The target is HI_1249, an uncharacterized protein from Haemophilus influenzae: HPHAFIDIQTTPIIENNQLTGFSMKWTLDEPSSSAVIYDMKQARTKAEKQKLLDDVMGNIVSEHYFSYLYDAQNNKIKYSPRPKNYGINVQGLQLQYYFDVPLAHPQKLEKNTFSLQTYDPTYYVAMTYASKSAVDFSALSKNCQGKLIEPNVDEKIQAYASSLDKSQKNEDDSLGVMFAQKIIIQCE

The starting minibinder has 84 residues: SLDFSDEELEKLKKNAKKFVSESLDEFGRVLASDASESEKRRAARGVKIHSFLFGAPPYEELRRVLGDAYDLLMDLMDEIKADN

Modelled complex:
Amino acid sequence: HPHAFIDIQTTPIIENNQLTGFSMKWTLDEPSSSAVIYDMKQARTKAEKQKLLDDVMGNIVSEHYFSYLYDAQNNKIKYSPRPKNYGINVQGLQLQYYFDVPLAHPQKLEKNTFSLQTYDPTYYVAMTYASKSAVDFSALSKNCQGKLIEPNVDEKIQAYASSLDKSQKNEDDSLGVMFAQKIIIQCE
Amino acid sequence: SLDFSDEELEKLKKNAKKFVSESLDEFGRVLASDASESEKRRAARGVKIHSFLFGAPPYEELRRVLGDAYDLLMDLMDEIKADN
């Protein structure tokens, strides 16, 4: 049962016909936003506020931006540990983290396919795209299509139940993936 | 901006305390229960992720809420670090 809900917005970053990263906005629900905002109000100086932001960004980076990016051969595509253009927006009583996730190495789009999921493996935090418009594919060239795929929860629940019979440690790390939507970028 | 009215600030305070308290209570219930080792390890990782995204709870409050389950949580957190 998730305790917190994050609405994700993701935009692939395309430079010189290569995938170079993703721009993300994570809008926290009101209860979790309140916790972060309350802590920010306790910080008395700009430097203290900046440290809170930098700490959160460091934590997100240490979890690989909660994001799992693969090529068509199911090879994991690595990120840079240095996020760009990051900060916090507050609108009413909701807080939004924003940041760019650079790839360690630009990825050629031509004749490639990419799969991205963003999720908390424990599923205490539900991270979701609220609609297809939450993913902005407008930077993709005409030879590329972008799609947002919903999970098949019934099949994944069955696979999860089978894995409990085989190895109990793996359940800790895989629950969240069962509910994760998937961004597919497919280029000719 | 972080400029809120007095009513908004009071609501933020109440919401923040409730969110932290309810989250820690649920982690504590799992850790203190007859749940499987896998479910308890998931809860311990949940404490880590909660801290990473929403701010670390004070250790005094964590110990108070978790009671006897606190030592189990600390042991599980050490195992999670060793796995990374």

The binder's first helix lies along target Glu30 to Tyr38 and reaches His3 and Ala4, while its N-terminal loop meets target Met40, Lys41 and Leu93. Its second helix covers target Asn59, Glu63, Phe66 and the segment around Tyr124. All effects on binding are inferred from computed models of the complex, and neither structures nor outcomes are measured. Each design mutates the best binder so far, called the template, and is compared with it.

Arg42Lys/Ile49Tyr/Phe52Trp ranks far worse than the starting template. Originally, Arg42 hydrogen-bonds to the backbone of target Thr122, Ile49 rests on target Phe66, and Phe52 lies against target Asn59 and Glu63. The larger rings may not fit, but the mutant cannot be placed reliably enough to tell.

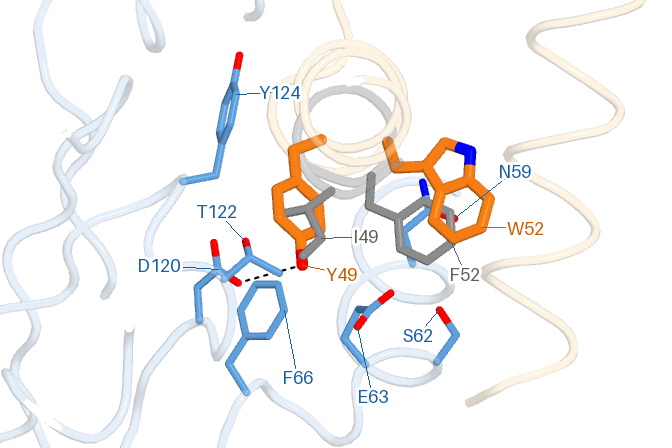
Ile49Tyr/Phe52Trp near target Asn59, Glu63 and Phe66, with old side chains gray, new ones orange and target residues blue. Here and below, any dashes link polar atoms that lie close in one sampled model; the text goes by what most predictions agree on, which may be fewer bonds.

Ser1Tyr/Ser36Gln/Ile49Met is predicted to weaken binding greatly, and its binding geometry is uncertain. Of the replaced residues, only Ile49 has steady partners, target Phe66 and Asp120, which suggests that this spot prefers a compact, branched side chain.

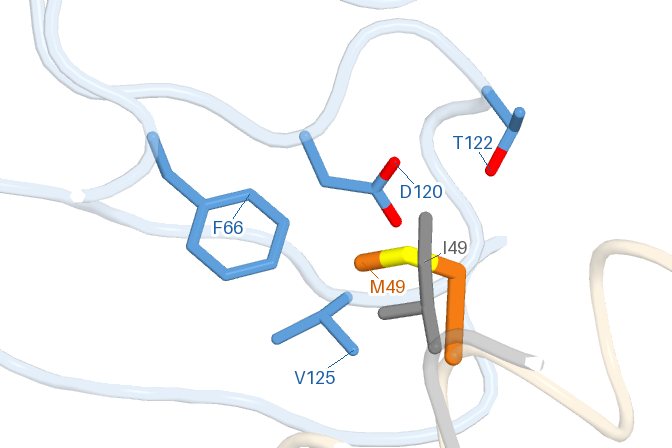
Ile49Met beside target Phe66 and Asp120.

Glu26Asp/Ser38Ala ranks slightly better and becomes the template. Glu26 only grazes target His3, whereas the shorter Asp26 sits against it and forms a hydrogen bond, a plausible source of the gain. Binder residue 38 remains marginal.

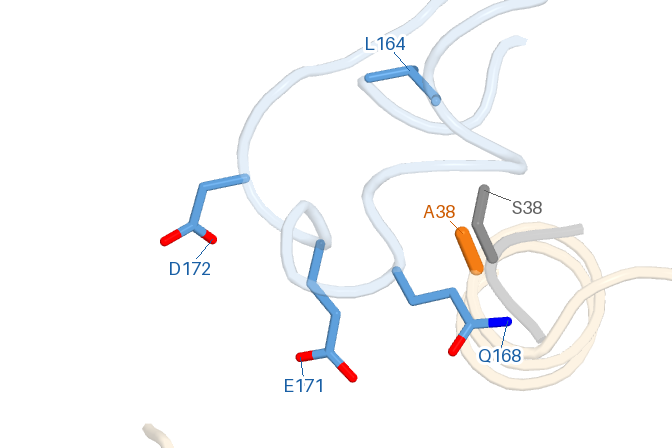
Ser38Ala near target Gln168, Glu171 and Asp172.

Leu9Glu/Phe52Glu/Leu66Phe is predicted to strengthen binding and is carried forward. Glu9 turns a glancing contact with target Lys41 into a salt bridge, which may explain the improvement. Glu52 keeps the backbone hydrogen bond to target Asn59, although it brings a like charge near target Glu63. Binder residue 66 stays outside the interface.

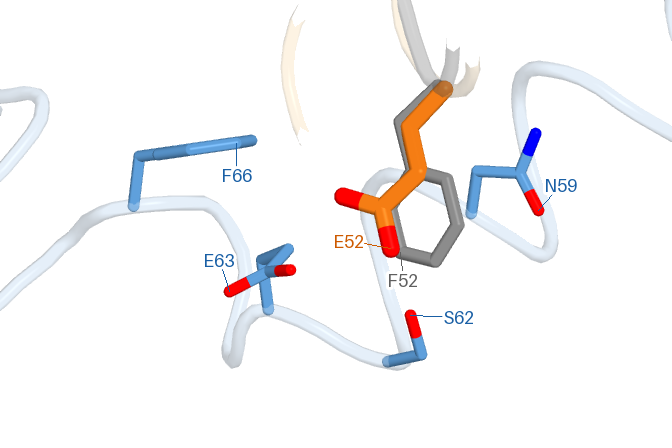
Phe52Glu beside target Asn59, Ser62 and Glu63.

Ser1Asn/Leu12Ile/Val47Leu leaves the ranking about the same, so the template stays. Like leucine, Ile12 covers target Ser34, Ile37 and Leu93, but it trades target Lys41 for Tyr38, apparently an even exchange. The other two positions contribute little contact.

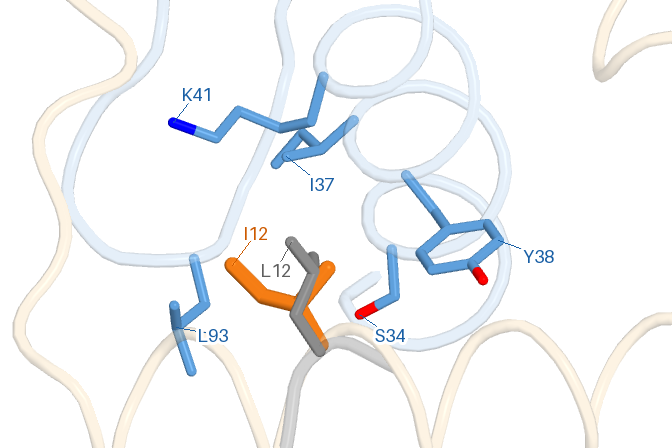
Leu12Ile among target Ser34, Ile37, Tyr38 and Leu93.

With Leu2Asp/Lys13Trp/Ser23Thr, the binder ranks worse. Leu2 nestles against target Met40, Lys41 and Val90, and its backbone hydrogen-bonds to that lysine. Asp2 gives up nearly all of this, probably because a carboxylate suits the largely nonpolar patch poorly. Binder residues 13 and 23 keep their partners.

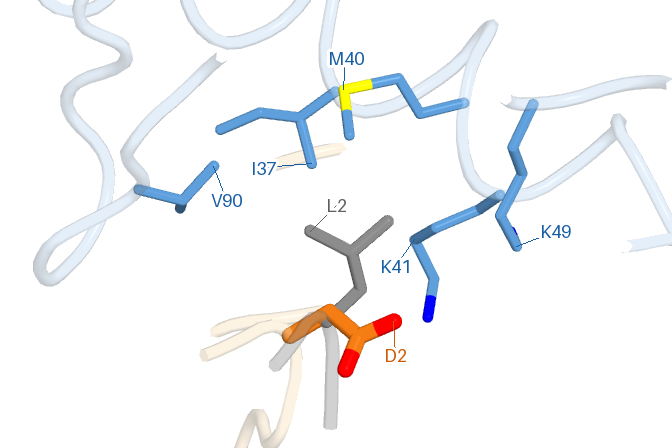
Leu2Asp near target Met40, Lys41 and Val90.

Asn15Ile/Phe19Thr/Ser23Thr/Arg45Thr ranks far worse. The Phe19 ring spans target His3, Ala4, Pro31, Ser32 and Ala35, while the small threonine reaches only the proline. That lost coverage is a likely cause, although the salt bridge from Glu9 to target Lys41 also disappears.

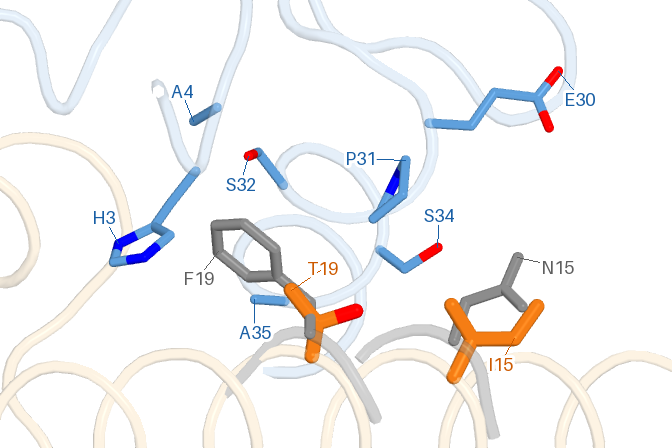
Asn15Ile/Phe19Thr facing target Ala4, Pro31, Ser34 and Ala35.

Ser1Asn/Leu12Ile/Glu37Arg/Glu52Gln ranks about level with the template and is not kept. Gln52 removes the like-charge pairing and hydrogen-bonds to target Ser62 and Glu63, while Ile12 again shifts toward target Tyr38. The contacts do not explain why this more complementary chemistry brings no gain.

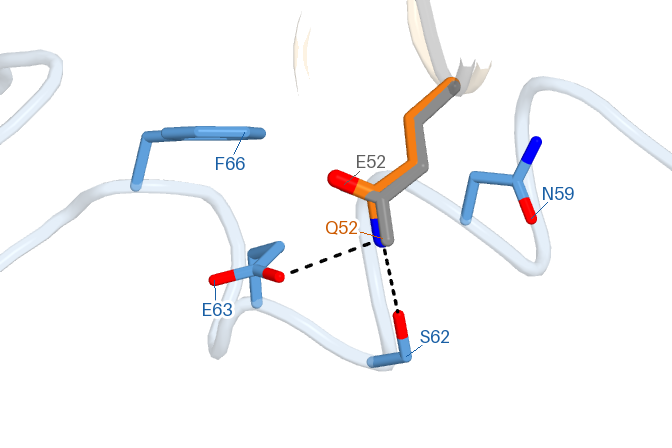
Glu52Gln beside target Asn59, Ser62 and Glu63.

Phe19Glu/Ser23Arg/Phe27Ile is predicted to weaken binding sharply. Glu19 retains only target Pro31, and Ile27 keeps target Tyr124 but loses His3. Arg23 gains a salt bridge to target Asp29 and hydrogen bonds to target His3 and Ser32, yet these polar links seem unable to replace the aromatic packing.

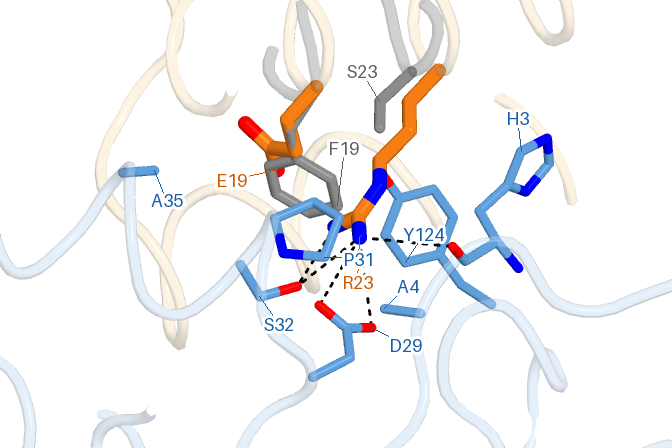
Phe19Glu/Ser23Arg near target His3, Asp29, Pro31 and Ser32.

Leu12Ile/Val20Thr/Ala38Ser/Ser51Lys makes little difference to predicted binding, and the template stands. Ile12 repeats its exchange of partners, and Ser38 adds a hydrogen bond to the backbone of target Lys166. Binder residues 20 and 51 only skim the target before and after, which may explain their tolerance.

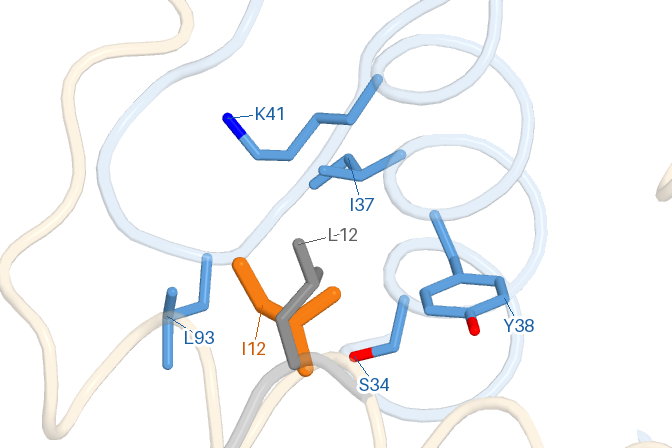
Leu12Ile with target Ile37, Tyr38, Lys41 and Leu93.

Ser1Asn/Arg29Asn ranks about the same and is set aside. Neither original residue has a steady target partner, and afterward Asn1 merely brushes target Val90.

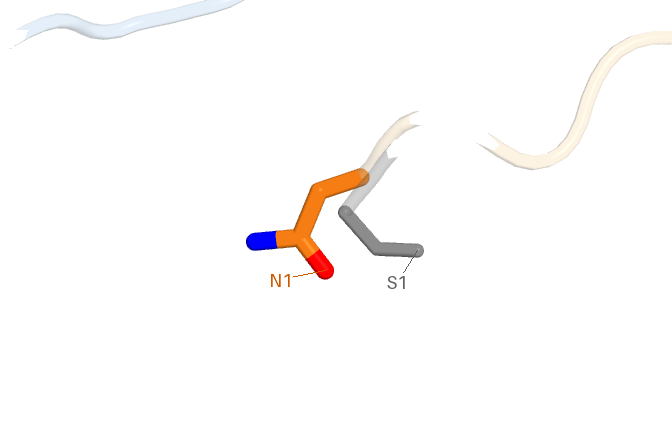
Ser1Asn, with no target residue close enough to draw.

Ser1Asn/Leu12Ile/Val47Leu/Tyr59Glu ranks slightly better, and all four mutations enter the template. Ile12 once more picks up target Tyr38. Because the first three mutations were neutral together, the small gain points to Tyr59Glu, in the binder's third helix. Neither side chain there touches the target steadily, so the contacts offer no explanation.

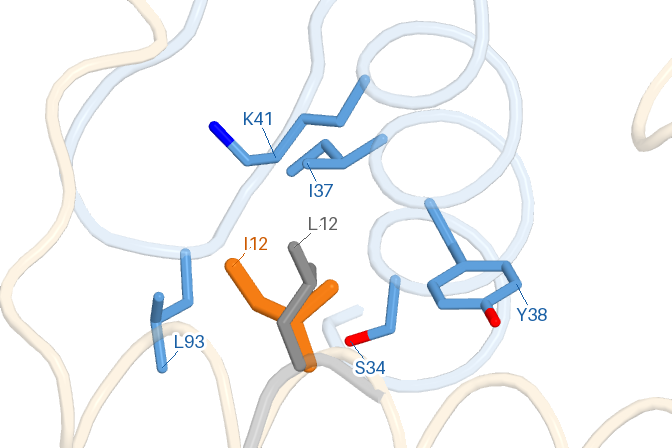
Leu12Ile against target Ser34, Ile37, Tyr38 and Leu93.

Ala38Ser/Ala43Val/Asn84Asp is predicted to weaken binding. Ser38 gains hydrogen bonds to the backbone of target Asn170 and Glu171, and Asp84 gains one to target Lys76. However, Val43 largely loses the contact that alanine makes with target Tyr124. Since Ala38Ser appeared earlier in a neutral design, the bulkier valine is a reasonable suspect.

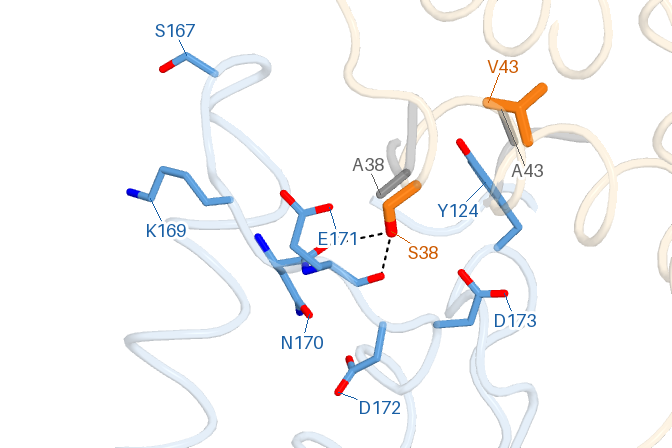
Ala38Ser/Ala43Val near target Tyr124, Asn170 and Glu171.

Ala16Tyr/Phe19His/Ser23Leu/Phe54Ser ranks far worse. Phe54 fills a mostly hydrophobic site formed by target Ala4, Leu28, Ser32, Val36 and Val125, which serine scarcely reaches. His19 holds only target Pro31. Losing both phenyl rings probably accounts for much of the drop, though their shares cannot be separated.

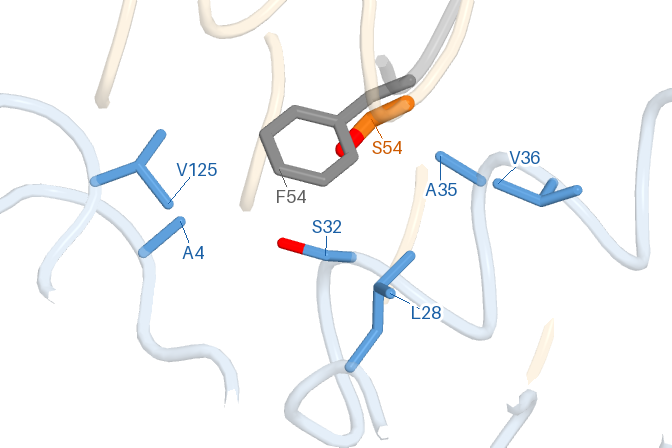
Phe54Ser among target Ala4, Leu28, Val36 and Val125.

For Glu9Leu/Lys48Arg, the prediction is weaker binding. Arg48 preserves the salt bridge to target Glu63, whereas Leu9 forfeits the one to target Lys41. Together with the earlier gain that accompanied Glu9, this suggests that the charge pair matters.

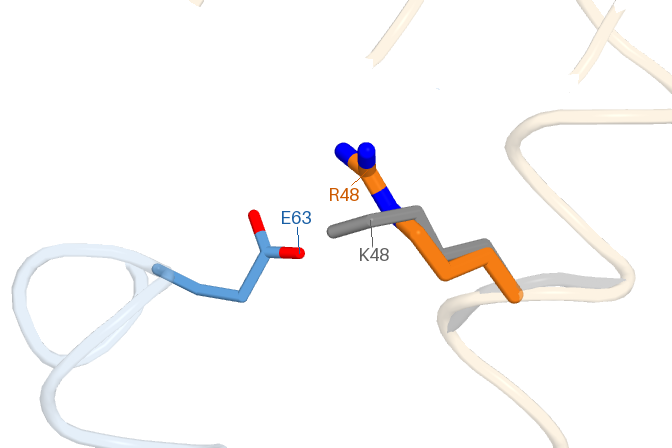
Lys48Arg opposite target Glu63.

Glu8Leu/Phe19Thr/Leu53Tyr ranks far worse, and no dependable model of its complex emerges. In the template, Glu8 lies against target Leu93, and Leu53 fits against target Ile60 and Phe66. Tyrosine may crowd the latter site, compounding the removal of the Phe19 ring.

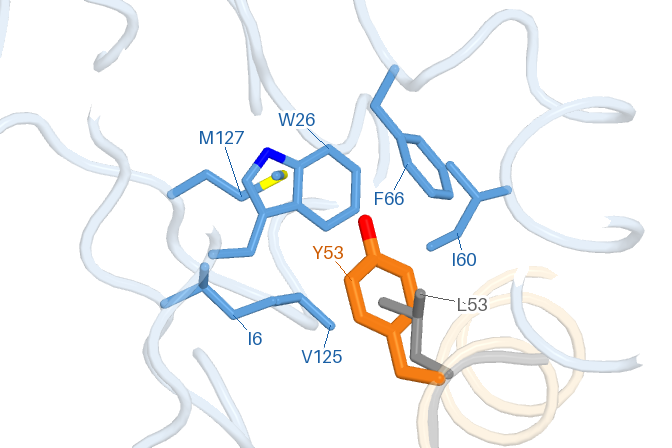
Leu53Tyr among target Trp26, Ile60, Phe66 and Val125.

The best design overall is Ser1Asn/Leu9Glu/Leu12Ile/Glu26Asp/Ser38Ala/Val47Leu/Phe52Glu/Tyr59Glu/Leu66Phe, which ranks far better than the start and has a confidently predicted interface: NLDFSDEEEEKIKKNAKKFVSESLDDFGRVLASDASEAEKRRAARGLKIHSELFGAPPEEELRRVFGDAYDLLMDLMDEIKADN

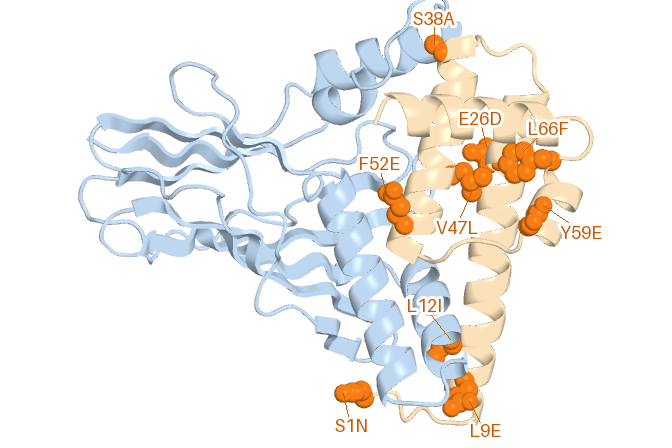
The final complex, with the target pale blue, the binder pale orange and side chains that differ from the start as orange spheres.

The predictions favor a binder with a closely fitted hydrophobic center: Phe19 spread over target Ala4, Pro31 and Ala35, Phe54 against target Leu28 and Val36, and the aliphatic Ile49 and Leu53 on target Phe66. Leu2 and either leucine or isoleucine at binder position 12 extend this packing to target Met40 and Ile37. Around the edge, the preferred designs pair Glu9 with target Lys41, Asp26 with target His3, and Lys48 with target Glu63, while binder position 52 accepts glutamate or glutamine.

Because the mutations come in groups, these assignments remain inferences. The changes to avoid appear to be smaller or polar residues at binder positions 19 and 54, larger or unbranched ones at 49, extra bulk at 43 and 53, and an acid at 2. In these models, added hydrogen bonds and salt bridges do not make up for lost aromatic packing at the center.